Client: The target is a WYL domain-containing protein from Lachnospiraceae: MRTLSIAEQRNSKLHSVAEARKKWEQAKYTQKIIRVKLLCKSSIKAKCEEYLNGEIVEEYEGGEFLYEMNVPENEHFWYGTILAFADQAIVIEPPDLVERICLNCNQTLKQYEEV

The starting nanobody is: QVQLVESGGGLVQAGGSLRLSCAASGFTSSSNYMHWYRQAPGKEREWVAAINSGTGSTHYADSVKGRFTISRDNAKNTVYLQMNSLKPEDTAVYYCNVILYDPSRGVRNYWGQGTQVTVSS

The predicted pose of the binder on its target:
Amino acid sequence: MRTLSIAEQRNSKLHSVAEARKKWEQAKYTQKIIRVKLLCKSSIKAKCEEYLNGEIVEEYEGGEFLYEMNVPENEHFWYGTILAFADQAIVIEPPDLVERICLNCNQTLKQYEEV
Amino acid sequence: QVQLVESGGGLVQAGGSLRLSCAASGFTSSSNYMHWYRQAPGKEREWVAAINSGTGSTHYADSVKGRFTISRDNAKNTVYLQMNSLKPEDTAVYYCNVILYDPSRGVRNYWGQGTQVTVSS
Repeated sequence: MRTLSIAEQRNSKLHSVAEARKKWEQAKYTQKIIRVKLLCKSSIKAKCEEYLNGEIVEEYEGGEFLYEMNVPENEHFWYGTILAFADQAIVIEPPDLVERICLNCNQTLKQYEEV
Repeated sequence: QVQLVESGGGLVQAGGSLRLSCAASGFTSSSNYMHWYRQAPGKEREWVAAINSGTGSTHYADSVKGRFTISRDNAKNTVYLQMNSLKPEDTAVYYCNVILYDPSRGVRNYWGQGTQVTVSS
């Protein structure tokens, strides 16, 4: 029965960590980029500029504005920020994101409807 | 219960006009945005225009601003898209859309069947 030396054990761990880090980085880079378009109330203009990395592409009379950003599809920060806007923003593109938000809202509401 | 039916599509030469209709039924349209989307072959569905049923506020994608006009006839529960100065790149299936909250169903995203618009050069 062959026993690994301390150096061999240390080297094996280093390869495993390096491979895990490389795989994580590769998965991050292969995530689909989507263009998200929001119709927003004026109350969140400063928040969009502060917390998101897109731009205002139209401003409408009454203070509503159209906001665009290009983001990794499954990144949590921008998605959580949109949810925190609550009724101050409506996703209009892409339609798949609209469906995702509707599903989340329905599932979340279900948790609070049970006794 | 909720139903959206588009009509008014067809073949038109570049520079021409079409008026699309979306007849809506099964809900009260007092506070909802109603939208037009379009999808060209091989492309993702894209937003075109919106109208707020309560305030009458209208919003347009940059690609159609100044050429398209969204409007609403509350008595008929119908939304229109007047398309002027049509270009070949406007060729797509046009869809009517609304998102509604229903206490028994939750938030639902409703689509019509679509109407084909073809603009020849």

Consultant: All the structures and binding effects here are computed rather than measured, so they may be mistaken.

Client: What does Y33L do, in the binder's CDR1?

Consultant: It ranks far lower than the starting design. Tyr33 lies against the target's Leu39 and Ile90 and hydrogen bonds to its Glu64. Leucine is hydrophobic but has neither the ring nor the hydroxyl, which may explain why the mutant cannot be placed reliably on the target.

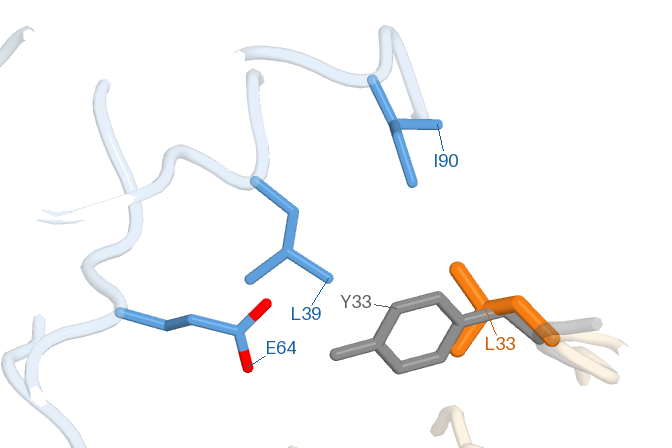
Y33L is laid onto the starting pose near target Leu39, Glu64 and Ile90, with the old side chain gray, the new one orange and target residues blue. Only one of the repeated predictions is pictured each time, with dashes for its possible hydrogen bonds; the discussion ignores those that don't recur across predictions.

Client: And H59N/V107H/N109Y, across CDR2 and CDR3?

Consultant: Predicted binding is much weaker, with no dependable pose. In the starting design, His59 rests on target Leu39, Tyr60 and Glu64, hydrogen bonding to that glutamate. Val107 meets target Cys102 and makes a backbone hydrogen bond to target Asn106, while Asn109 hydrogen bonds to target Glu99. With all three changed together, the blame cannot be assigned.

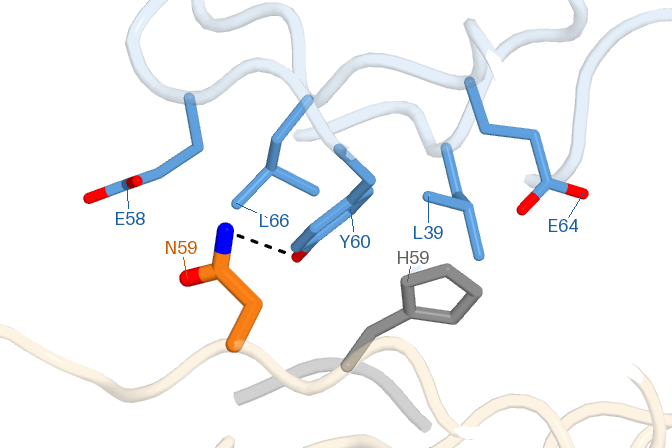
H59N is shown with target Leu39, Glu58, Tyr60, Glu64 and Leu66.

Client: How does I99L/N109Y fare, entirely within CDR3?

Consultant: This mutant also ranks far below the start, and its placement is uncertain. Ile99 ordinarily sits against target Val98, and leucine branches at a different point. Tyrosine replaces the small amide that bonds to target Glu99 with a bulky ring. Either could crowd that target helix.

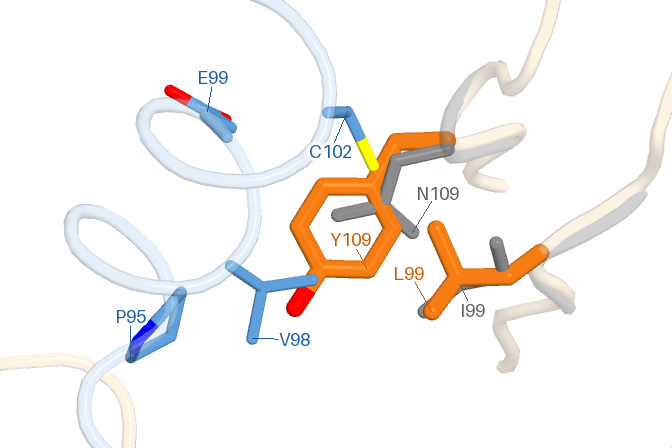
I99L/N109Y appears beside target Pro95, Val98, Glu99 and Cys102.

Client: What about R108W in the same loop?

Consultant: The ranking is essentially unchanged, so the starting design remains the running best. Neither arginine nor tryptophan keeps up a contact with the target here, so the large aromatic surface apparently has nothing to cover.

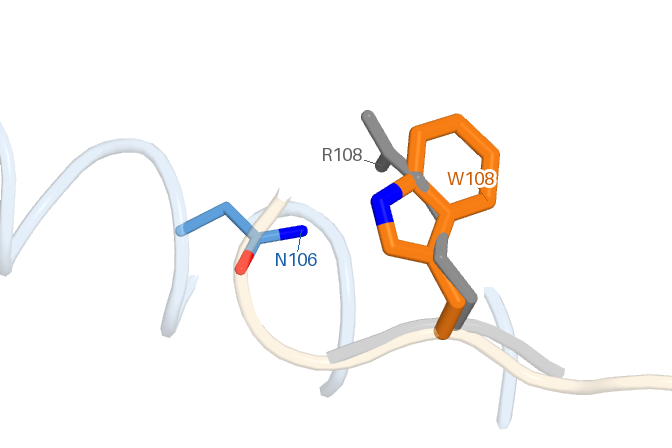
R108W is drawn with target Asn106.

Client: What happens with H59L/G106N/R108S?

Consultant: It ranks lower, and no trustworthy pose emerges. Leucine cannot reproduce the hydrogen bond from His59 to target Glu64. The binder's Gly106 only grazes target Asn106, though replacing a glycine could restrict the loop, and Arg108 has no lasting contact. The missing bond is a plausible cause, but it is not isolated.

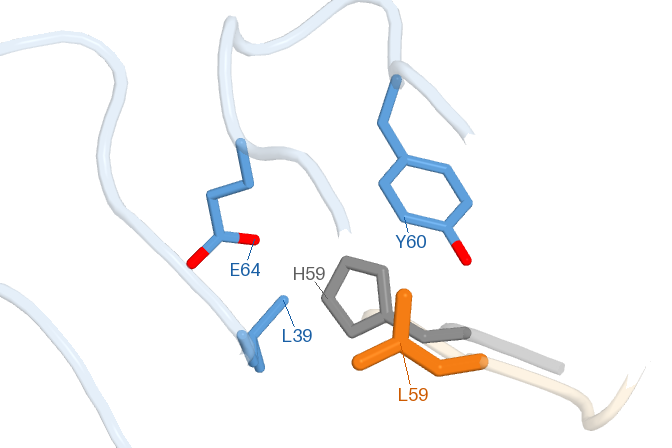
H59L is shown among target Leu39, Tyr60 and Glu64.

Client: And the CDR3 pair R105Y/V107T?

Consultant: Predicted binding is far weaker, and the mutant has no clear placement. Arg105 merely brushes target Asn106, whereas Val107 sits against target Cys102. Threonine has nearly valine's shape but swaps a methyl for a hydroxyl, which may suit that nonpolar contact poorly. The new tyrosine could also contribute.

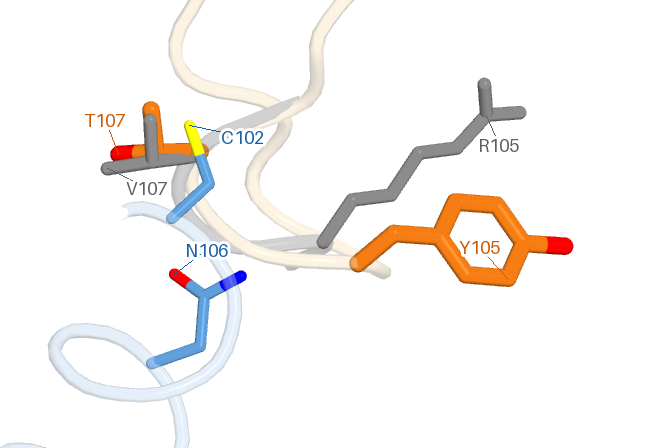
R105Y/V107T appears with target Cys102 and Asn106.

Client: What does R105E/R108N give?

Consultant: It ranks higher and becomes the running best. The contacts do not explain this: the faint touch of Arg105 on target Asn106 goes, and neither new residue engages the target steadily. Making CDR3 less positive might help near a site rich in glutamates, but that is an inference about the pair.

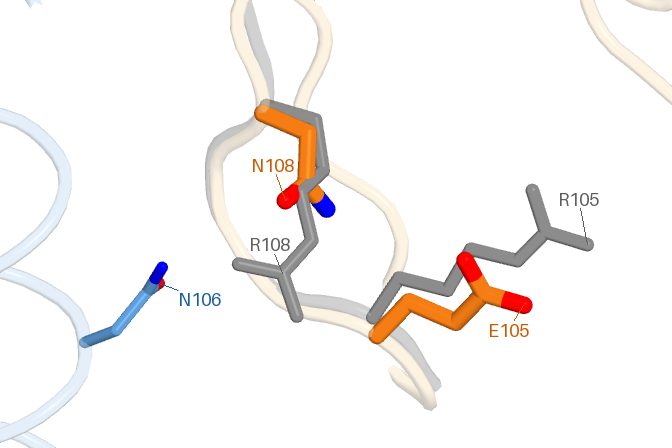
R105E/R108N is drawn with target Asn106.

Client: On that design, how about H59K/Y101I?

Consultant: The mutant ranks much lower and lacks a reliable pose. Lysine might seem a good partner for target Glu64, but its flexible chain may not replace the flat ring of His59 against target Leu39 and Tyr60. Tyr101 in CDR3 only skims target Leu109, although its replacement may matter too.

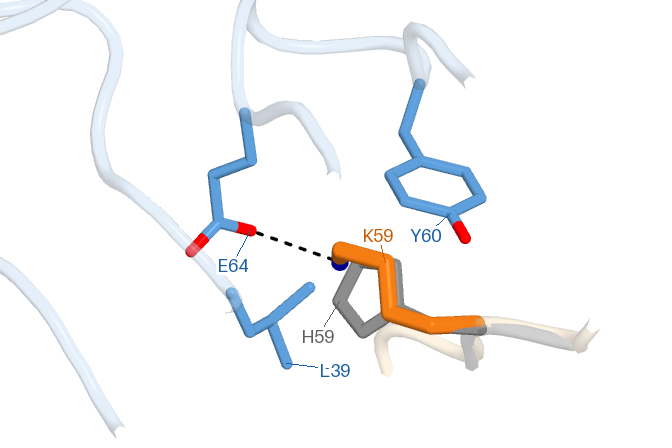
H59K is shown beside target Leu39, Tyr60 and Glu64.

Client: What comes of S53G, in CDR2?

Consultant: Predicted binding is about the same, and the substitution is not carried forward. Ser53 has no persistent contact with the target, nor does glycine, so removing the side chain seems to cost little.

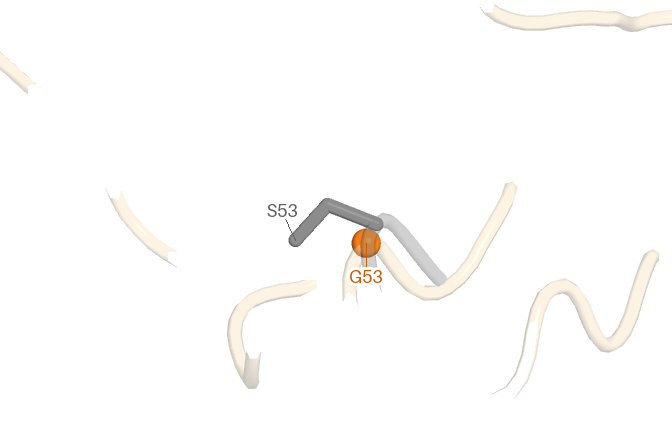
S53G is shown with no target residue near enough to draw.

Client: And Y33F/G106L?

Consultant: It ranks far below the running best, with no convincing pose. Phenylalanine retains a ring for target Leu39 and Ile90 but lacks the hydroxyl that bonds to Glu64. Meanwhile, leucine adds bulk and limits flexibility where the binder's Gly106 lightly meets target Asn106. This pair therefore cannot show that the hydroxyl is essential.

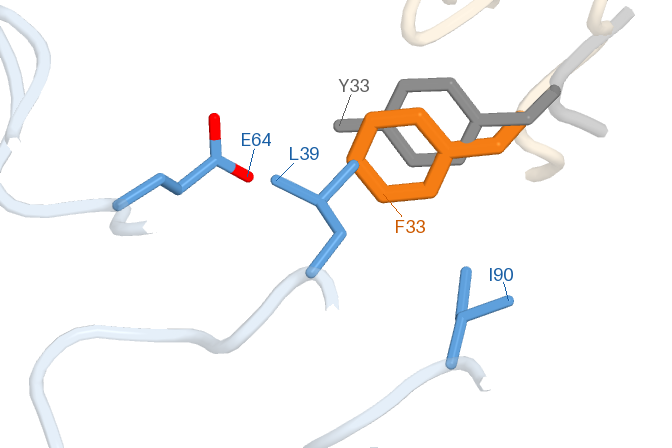
Y33F appears with target Leu39, Glu64 and Ile90.

Client: What does I99V do by itself, in CDR3?

Consultant: Predicted binding is much stronger, and valine joins R105E/R108N in the running best. Ile99 presses on target Val98, while valine, one carbon smaller, only grazes Val98 and Cys102. The binder's Asn109 now settles against Val98 as well. Trimming the side chain may let the loop fit the helix more comfortably.

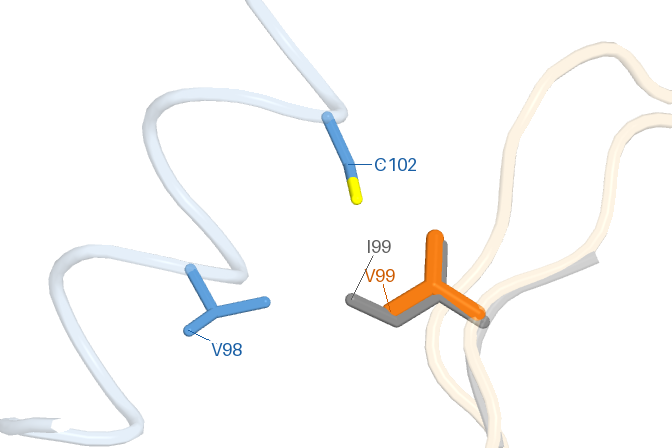
I99V is drawn beside target Val98 and Cys102.

Client: From there, what about H59Y/E105H/N109S?

Consultant: This ranks higher, so all three are carried forward. Tyr59 preserves histidine's contacts with target Leu39, Tyr60 and Glu64, including the hydrogen bond to Glu64. His105 brushes target Asn106, where Glu105 has no steady contact. Ser109 gives up asparagine's packing on target Val98 and Glu99 and its bond to Glu99, only skimming Val98 and Cys102. The larger ring at 59 may fill its site better, but no single substitution can take the credit.

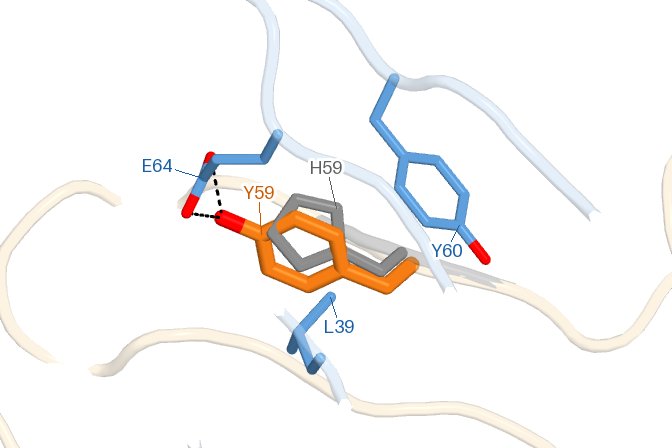
H59Y is shown among target Leu39, Tyr60 and Glu64.

Client: How does Y59F/G106A/S109D compare?

Consultant: It ranks much lower, and its position on the target is unresolved. Phenylalanine cannot make the hydrogen bond from Tyr59 to target Glu64. Alanine stiffens the loop near target Asn106, and aspartate replaces a lightly touching serine with a negative charge that target Glu99 could repel. Any of these might contribute.

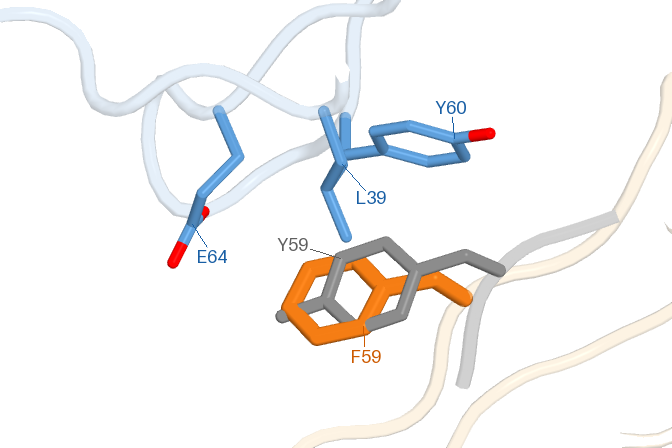
Y59F appears beside target Leu39, Tyr60 and Glu64.

Client: And Y59M alone?

Consultant: Predicted binding is weaker. Methionine still lies against target Leu39, Tyr60 and Glu64, but the hydrogen bond to Glu64 disappears, and the binder's framework Trp47 loses its contact with target Leu66. This suggests that hydrophobic packing supplies only part of what tyrosine offers here.

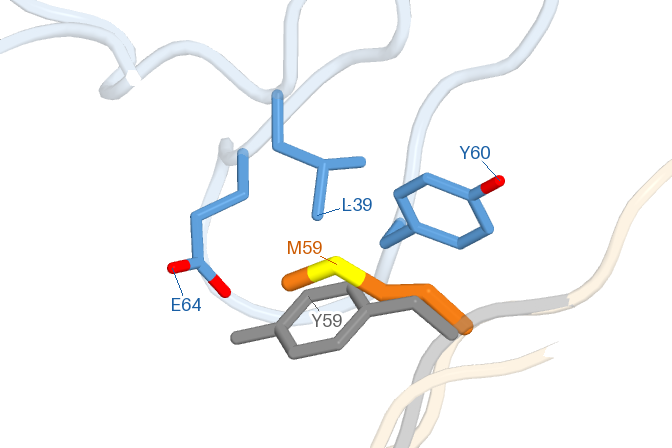
Y59M is drawn with target Leu39, Tyr60 and Glu64.

Client: What about Y33I/Y59V?

Consultant: That mutant ranks far lower, with no credible pose. In the running best, both tyrosines meet target Leu39, with Tyr33 also covering Ile90 and Tyr59 bonding to Glu64. Shorter, branched side chains probably cannot span this strand surface, though their separate effects are unknown.

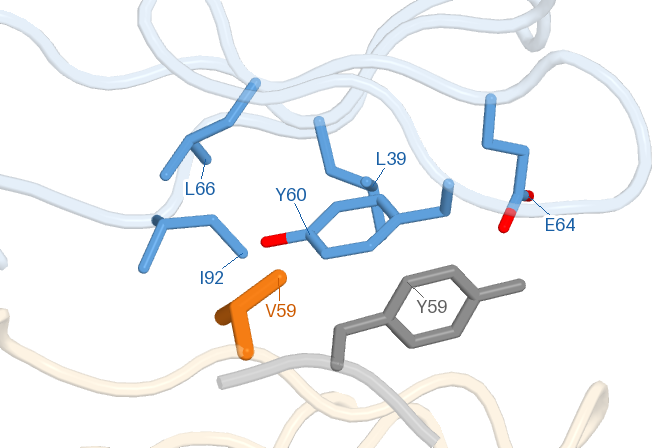
Y59V is shown with target Leu39, Tyr60, Glu64, Leu66 and Ile92.

Client: What does Y33E do?

Consultant: Predicted binding is far weaker. Glutamate scarcely reaches target Leu39 and Ile90, which Tyr33 covers, and the binder shifts position. A carboxylate is probably a poor match for this hydrophobic patch, especially with target Glu64 nearby.

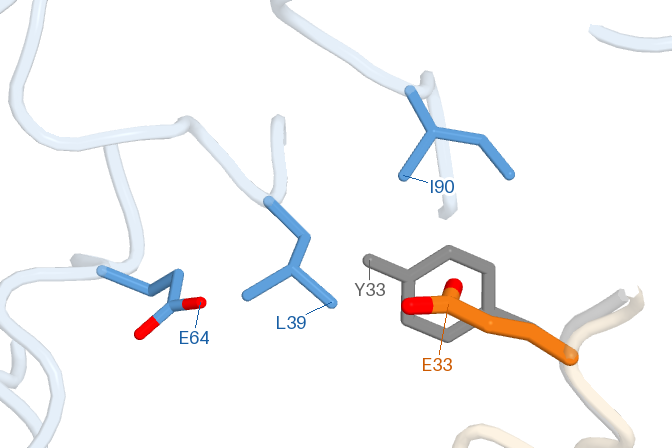
Y33E appears near target Leu39, Glu64 and Ile90.

Client: Which design is best overall?

Consultant: The one carrying H59Y/I99V/R105H/R108N/N109S relative to the start. It ranks far higher than the starting design, and its interface is predicted with confidence. Its sequence is: QVQLVESGGGLVQAGGSLRLSCAASGFTSSSNYMHWYRQAPGKEREWVAAINSGTGSTYYADSVKGRFTISRDNAKNTVYLQMNSLKPEDTAVYYCNVVLYDPSHGVNSYWGQGTQVTVSS

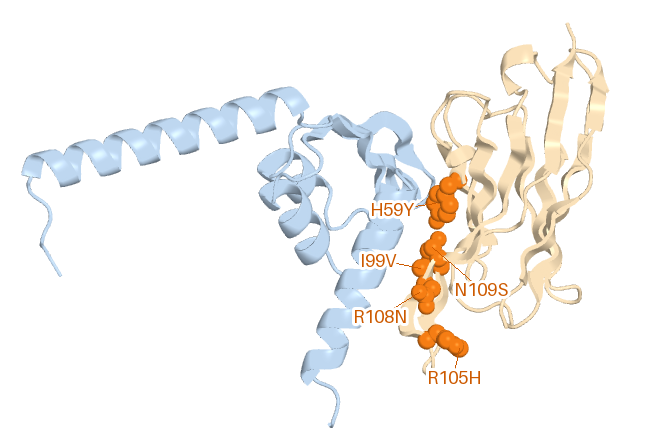
The final complex has the target pale blue and the binder pale orange, with side chains that differ from the start as orange spheres.

Client: So what does this target want from a binder?

Consultant: The predictions favor tyrosines at binder positions 33 and 59, over the target's strands around Leu39. At 59, the preference seems to be a ring that can also hydrogen bond to target Glu64. Every mutant replacing Tyr33 ranks far lower, although its own bond to Glu64 is absent from the final design.

Along the target's helix, they favor a compact valine at binder position 99 and retain Val107 against target Cys102. Serine is accommodated at 109, so a bond to target Glu99 appears dispensable. Positions 53 and 108 tolerate the single substitutions tried, and replacing the arginines at 105 and 108 together is favored.

The framework carries contacts too, though no mutant tests them. Tyr37 hydrogen bonds to the backbone of target Ile92, Trp47 covers target Leu66, Ile92 and Glu93, Arg45 and Trp111 meet target Pro95, and Lys65 forms a salt bridge with target Glu58.

The predictions argue against aliphatic or acidic residues at 33 and against losing the hydrogen-bonding ring at 59. More tentatively, because the evidence comes from combined substitutions, they disfavor polar residues at 107 and tyrosine or aspartate at 109.